Side-chain substitutions in a minibinder against a TonB-like protein

A tryptophan, the only one in its chain, sits in a loop at the site studied here on the TonB-like protein of Gallaecimonas pentaromativorans.

Target sequence: MKRILLPALLALAGCSEQPEPQACQGLAACAAQMQQRVVSHADWVCHPELAQYLVVVTVRLDRQGQALGLGVSHSSGNSMVDNQSLEAVQQSLPLYEVSSLSDADFAEASEINFTFAGLDR

Starting minibinder, 94 residues: GYLIVFMDFGSSDDLLEKLARILKAIKKKIIDGEYGEEYDEVMEEYEKFKEENEDEEDYINSPEYDKLIKKIILLMRKFRIDKYFFAFALKLLQ

Computed backbone of the complex, before any changes:
């Protein structure tokens, strides 16, 4: 019983490795940590045919990192790509790192734009 | 292909200023004219876009904006300004 549950969960983890939680100090370190978590939920990294599109997802945050507003601010023209990008940000919420920022740094980080860009090579 | 996730702060009202800061940071990385022609072309396209669109409320939804951003992202990569998970546009404004 216990062994079956554990292997099944690991077998579903395909293209991403779950990042370890870390304390962050300052705007740059906290931004990098938040970005890493959003990237870890970007499933279309596993679907290279979708990587050629560009999407901007914008999130407005409260002091605890919960979304006050979340949406696609620049559509790729492909609803699947737009929804996947939106979902990657949704699954990263709360962006709790903002709660450790100074009031000045939080004011800067209270609205975040995530640009998901695929490049064709 | 591959995926780049670029993260920046602030409202969309500041996007043209953010792009100008990114282009300034790229210029600092150009040495002795290497890639200088490509930079000059992108800079000219940026200036034209800004002049034609800075008064538009929804310029970020235009196809011209999409093309410009991708060219700027390609420059950031060529000069190794972006990272795997995070673009350092805000840090390069120092």
């Amino acid at each position: 019983m216990k062994r079956i549950l554990l292997p099944a969960l690991l077998a579903l983890a395909g293209c991403s490795e779950q990042p370890e939680p870390q304390a962050c100090q300052g705007l740059a370190a906290c931004a990098a940590q938040m970005q890493q978590r959003v990237v870890s939920h970007a499933d279309w990294v596993c679907h290279p045919e979708l990587a050629q599109y560009l999407v901007v997802v914008t999130v407005r945050l409260d002091r605890q990192g919960q979304a006050l507003g979340l949406g696609v601010s620049h559509s790729s023209g492909n609803s699947m790509v737009d929804n996947q990008s939106l979902e990657a940000v949704q699954q990263s919420l709360p962006l709790y790192e903002v709660s450790s920022l100074s009031d000045a740094d939080f004011a800067e980080a209270s609205e975040i734009n995530f640009t998901f860009a695929g490049l064709d090579r | 292909g591959y995926l780049i996730v670029f993260m920046d702060f602030g409202s969309s009202d500041d996007l043209l200023e953010k792009l100008a800061r990114i282009l300034k940071a790229i210029k600092k990385k150009i040495i002795d004219g290497e890639y200088g022609e490509e930079y000059d072309e992108v800079m000219e396209e940026y200036e034209k876009f800004k002049e034609e669109n800075e008064d538009e409320e929804d310029y970020i939804n235009s196809p011209e904006y999409d093309k410009l951003i991708k060219k700027i992202i390609l420059l950031m990569r060529k000069f190794r300004i972006d990272k795997y998970f995070f673009a350092f546009a805000l840090k390069l404004l120092q």

All structures and binding effects below were computed, and only experiments could confirm them. Each candidate was made from, and compared with, the best design so far, called the parent. The first parent was the starting design, which could not be placed reliably on the target.

Candidate 1. F85S replaced a phenylalanine in the binder's second strand with a small polar residue; the ring's contacts were unknown. With F85S, the binder was predicted to bind about as well as the parent, which was kept. S85 made no consistent contact with the target, suggesting that this position lay outside the interface.

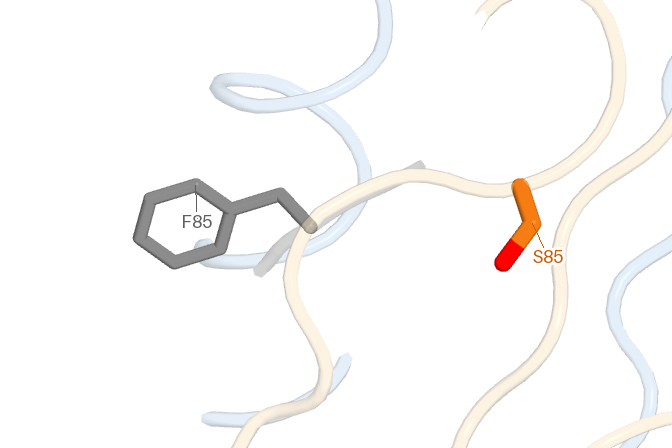
F85S, with the old binder laid onto the new pose, the old side chain gray and the new one orange; target residues, blue in other close-ups, are too distant to appear. The close-ups each come from a single predicted structure, whose polar contacts are dashed; the description keeps to bonds found in a majority of the models.

Candidate 2. F9L shrank a side chain in the first strand, and G10F put a ring on the following loop glycine. Neither old residue had established contacts. The prediction for the pair was that binding went down, and both were discarded. The complex remained too uncertain to explain the loss or assign it to either substitution.

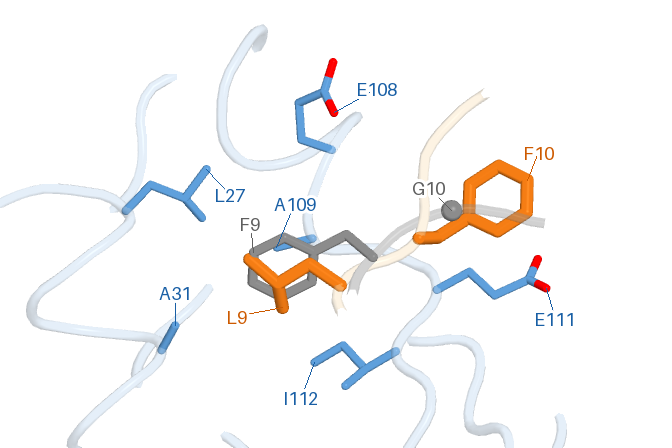
F9L and G10F beside target L27, A31, E108, A109, E111 and I112.

Candidate 3. M7D exchanged a first-strand methionine, its contacts still unknown, for a short acidic residue. The computed effect on binding was detrimental, so methionine stayed. No dependable pose emerged, although aspartate's poor fit to strands and the cost of burying a charge were both plausible reasons.

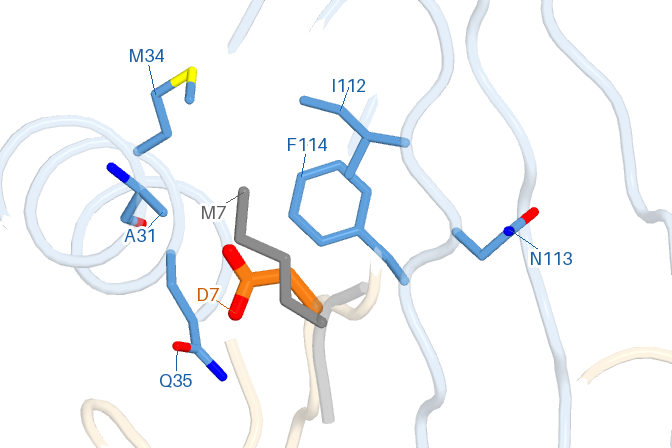
M7D with target A31, M34, Q35, I112 and F114.

Candidate 4. F9W enlarged the first-strand ring, while A87G removed a methyl group from the second strand. Neither position had known target partners. This binder was predicted to hold the target more loosely and was dropped. Its placement was again unresolved, leaving no contacts to explain the result.

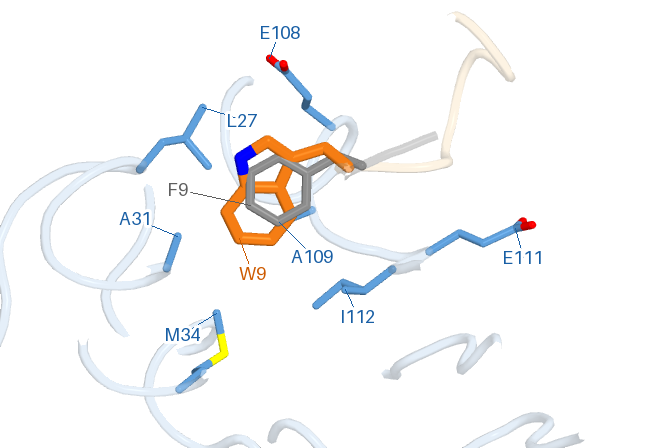
F9W with target L27, A31, M34, E108, A109 and I112.

Candidate 5. F6L swapped another first-strand phenylalanine, also without established contacts, for leucine. Predicted binding went up, and this candidate became the parent. The binder now had a credible pose, with the L6 backbone hydrogen-bonded to the backbone of target T115 as part of a pairing between strands. Either side chain would permit such a bond, so leucine may have helped indirectly, by letting the strand settle into place.

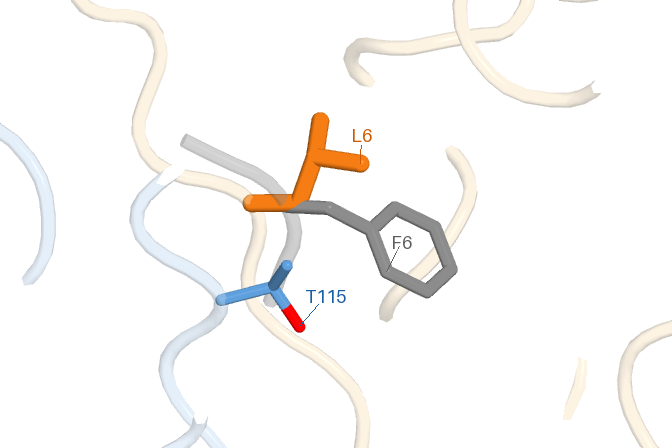
F6L next to target T115.

Candidate 6. L3P and M7I both altered the first strand. L3 had rested against target W44, V45, F116 and A117, and M7 against target A31, M34, Q35, I112 and F114. Their joint effect on modelled binding was detrimental, and neither was retained. The pose became uncertain again. Proline lacks a backbone NH and tends to distort strands, making it a reasonable suspect, but M7I could also have contributed.

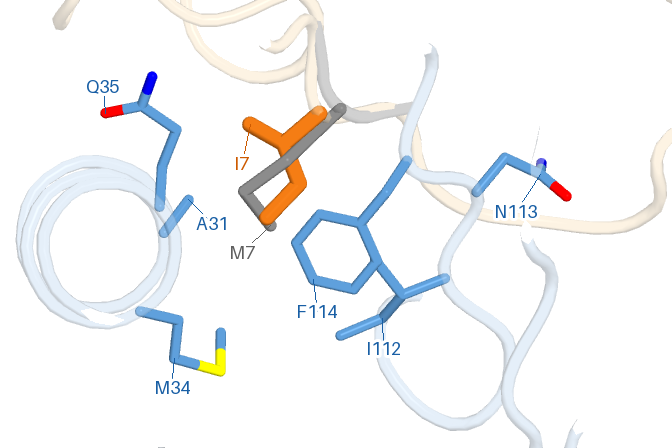
M7I among target A31, M34, Q35, I112 and F114.

Candidate 7. K70M removed a charge from the third helix, where lysine had hydrogen-bonded to the backbone of target A51 and Q52 and touched target L54. With K70M, the binder was expected to bind much like the parent, which stayed. M70 lay against target L54 and L119, so added nonpolar contact may have offset the lost hydrogen bonds.

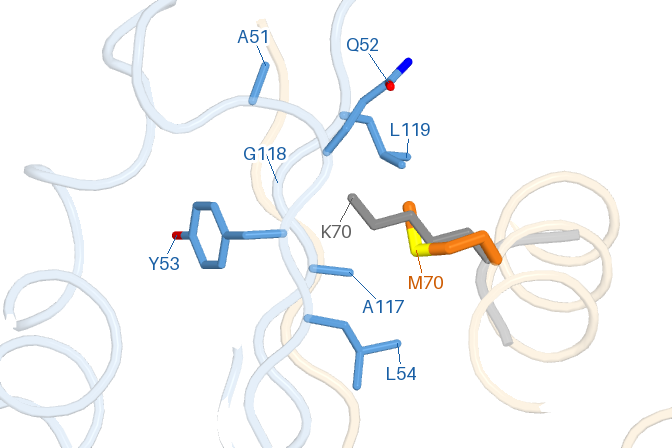
K70M with target A51, Q52, Y53, L54 and L119.

Candidate 8. M7N put a small amide where methionine had nestled between the target's helix, at A31, M34 and Q35, and its strand, at I112 and F114. The call for M7N was a drop in predicted binding, and it was set aside. The binder could no longer be placed with confidence. Since neutral asparagine fared poorly, as aspartate had, this patch probably needed nonpolar bulk beyond the mere absence of charge.

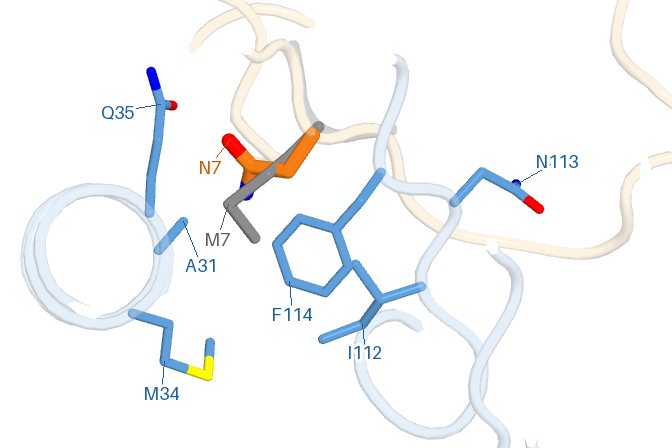
M7N beside target A31, M34, Q35, I112 and F114.

Candidate 9. Y2D changed the beginning of the first strand, and L90W enlarged a second-strand residue. Y2 had formed a backbone hydrogen bond with target L119 and touched both it and target R121; L90 had no lasting partner. The computed effect was neutral, leaving the parent in place. D2 kept the backbone bond, and W90 only grazed target E108. The backbone may have mattered more than the ring at binder position 2, though opposing effects could have cancelled.

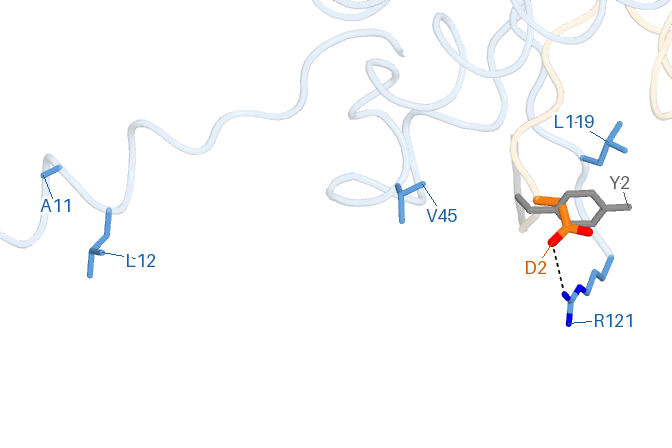
Y2D with target V45, L119 and R121.

Candidate 10. I4R and I60S made two isoleucines polar. In the first strand, I4 had paired with the backbone of target A117 and touched target L119, while loop residue I60 had a backbone hydrogen bond to target H74. This binder was predicted to bind about as tightly as the parent and was not adopted. All those contacts survived, and binder K91 gained a salt bridge with target E108. Backbone bonds can outlast side-chain changes, which may explain the tolerance.

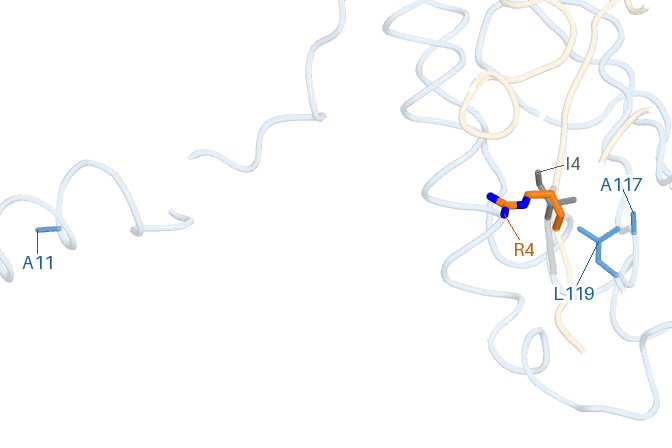
I4R with target A11, A117 and L119.

Candidate 11. G10S added a side chain to the loop after the first strand, and L90A trimmed a second-strand residue without stable target contact. G10 had bonded through its backbone to the backbone of target E111 and to target N113. Modelled binding was down, and the parent was kept. No reliable pose remained. The loop may have needed a conformation most accessible to glycine, although L90A might instead have loosened the binder's fold.

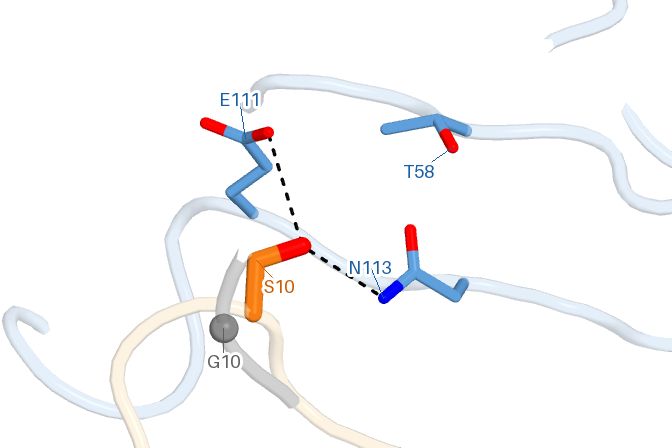
G10S near target T58, E111 and N113.

Candidate 12. M7W introduced a large, rigid ring system where methionine had contacted target A31, M34, Q35, I112 and F114. The effect of M7W on predicted binding was unfavorable, and it was discarded. The pose was again indefinite. Together with the aspartate and asparagine results, this suggested that the patch required both nonpolar character and a suitable shape, which slender, flexible methionine supplied.

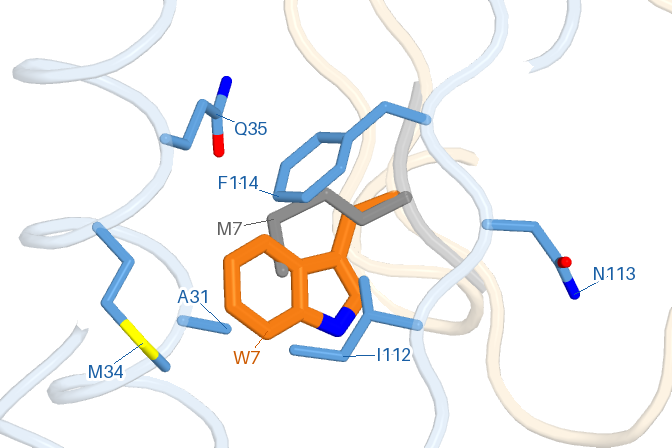
M7W among target A31, M34, Q35, I112 and F114.

Candidate 13. D8N neutralized a first-strand residue that had engaged target N113 through packing and both backbone and side-chain hydrogen bonds. I69K charged a third-helix residue that had leaned on target L54. The resulting binder was computed to bind more loosely and was dropped. It had no trustworthy pose. Altered hydrogen bonding or a charge beside leucine could each have been responsible.

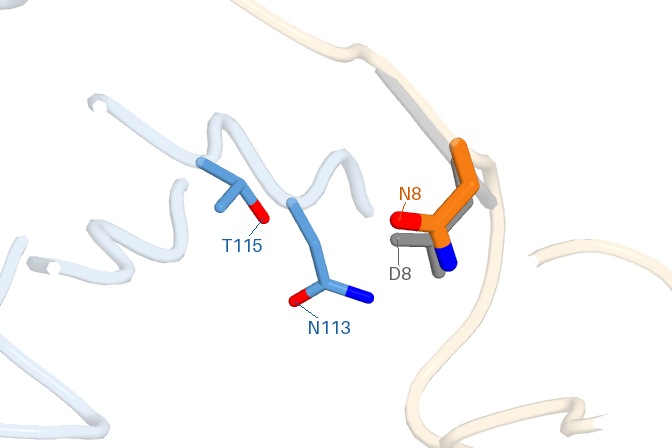
D8N beside target N113 and T115.

Candidate 14. I60P placed proline in a binder loop, where isoleucine had made a backbone hydrogen bond to target H74. Predicted binding was up by a large margin, and this candidate became the parent. P60 only brushed target H74, and binder K70 lost its contact with target L54, so the contacts did not explain the gain. Proline may have stiffened the loop ahead of the third helix, something serine in candidate 10 would not have done.

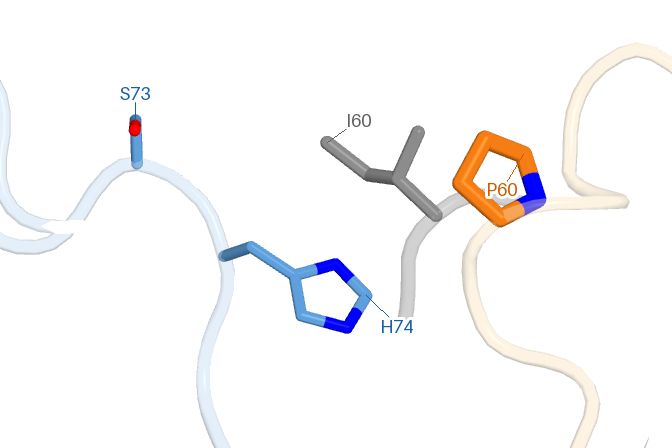
I60P near target S73 and H74.

Candidate 15. S12P changed a loop serine with no persistent target contact, and L74K replaced a third-helix leucine that had touched target L119. The effect on computed binding was favorable, and both were carried forward into a new parent. P12 rested on target T58 and S73, and binder G10 gained a backbone hydrogen bond to target N113. K74 formed a salt bridge with target D120, though near the like charge of target R121. A firmer loop, the charge pair or both could have produced the gain.

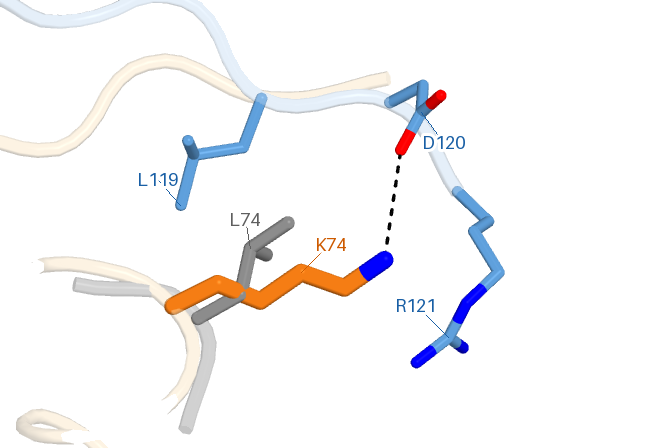
L74K with target L119, D120 and R121.

Candidate 16. L3P returned, now with Q94N at the binder's end. L3 had packed against target F116 and A117, while Q94 had no regular partner. This binder was predicted to bind more weakly and was not kept. P3 touched target V45 instead, and N94 remained unengaged. Binder Y2 lost its packing against target L119 and R121, while binder L90 reached target L27. These shifts suggested that proline disturbed the start of the strand, although it was never tested alone.

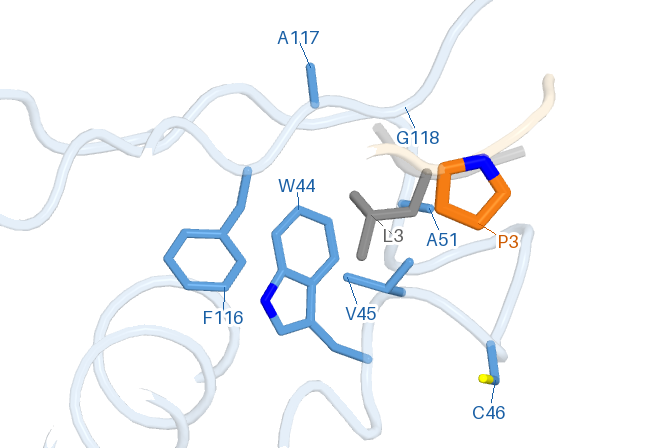
L3P with target W44, V45, F116 and A117.

Candidate 17. L3P and M7I were combined again, on the newer parent. L3 had contacted target F116 and A117, and M7 target A31, M34, Q35, I112 and F114. Modelled binding was sharply down, and the parent stayed. P3 moved to target V45, while I7 kept methionine's partners. Binder V5 and F9 gained contacts with target F114 and A31, respectively, but binder Y2 lost target R121 and binder K70 lost target L119. The steeper fall than in candidate 16 hinted that branched isoleucine fitted poorly despite touching the same residues.

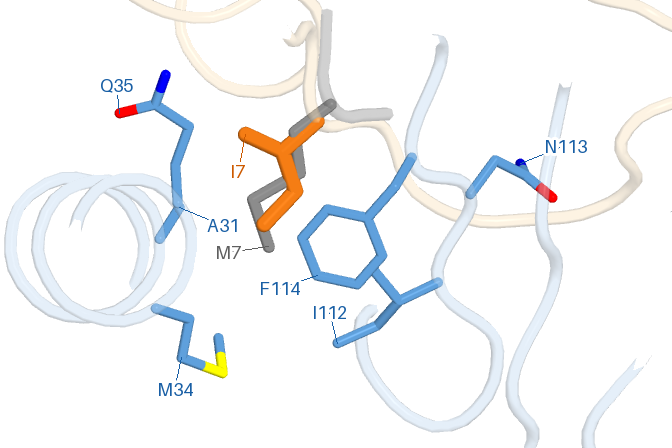
M7I beside target A31, M34, Q35, I112 and F114.

Candidate 18. D66M replaced a third-helix aspartate that had touched target L54 and hydrogen-bonded to target H74. Its predicted effect on binding was strongly detrimental, and it was discarded. M66 merely skimmed target Q52, Y53 and L54, and binder K70 lost its hydrogen bond to the backbone of target Y53. New contacts from binder L15 to target L54 and T115 evidently did not compensate. The aspartate probably helped anchor the helix through its polar interaction.

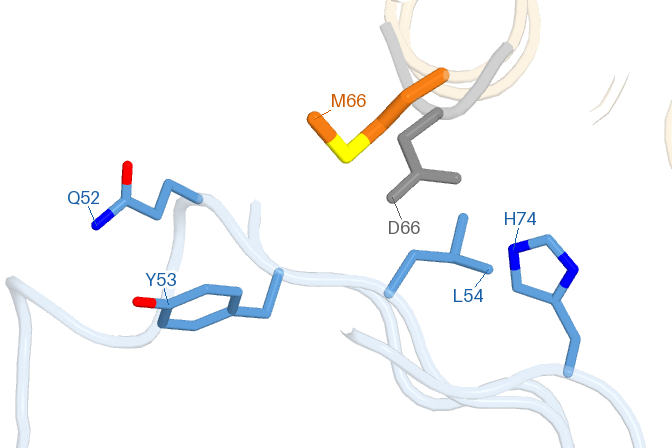
D66M with target Q52, Y53, L54 and H74.

The best design overall was candidate 15, carrying F6L, S12P, I60P and L74K. It was predicted to bind far better than the starting design, with a confidently modelled interface.

Final sequence: GYLIVLMDFGSPDDLLEKLARILKAIKKKIIDGEYGEEYDEVMEEYEKFKEENEDEEDYPNSPEYDKLIKKIIKLMRKFRIDKYFFAFALKLLQ

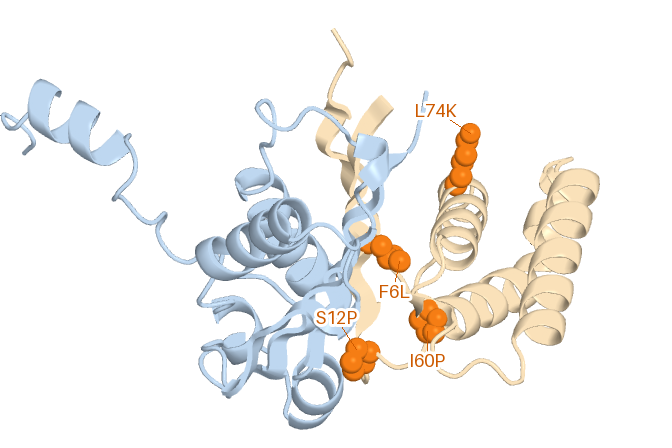
The whole final complex, with the target pale blue, the binder pale orange and the side chains that differ from the start as orange spheres.

For this target, the predictions favored a binder strand paired along target E111 to L119 through the backbones of binder positions 2, 4, 6, 8 and 10. Positions 2 and 4 tolerated charged side chains in the combinations tried, while position 6 preferred leucine to phenylalanine. The intervening L3, V5, M7 and F9 supplied nonpolar packing, with flexible M7 lying between the target's helix and strand.

The binder's third helix provided a second contact surface. The favored design had an aromatic Y65 and a hydrogen-bonding D66 at target H74, a nonpolar I69 on target L54, and a positive K74 opposite target D120. Either lysine or methionine served at binder position 70 when compared. In the binder's loops, the predictions favored proline at position 60 and, jointly with L74K, at position 12.

They disfavored short polar residues or tryptophan at binder position 7, and methionine in place of D66. On the weaker evidence of paired substitutions, they also argued against proline at position 3, isoleucine at position 7, and the replacements tried at D8, F9, G10 and I69.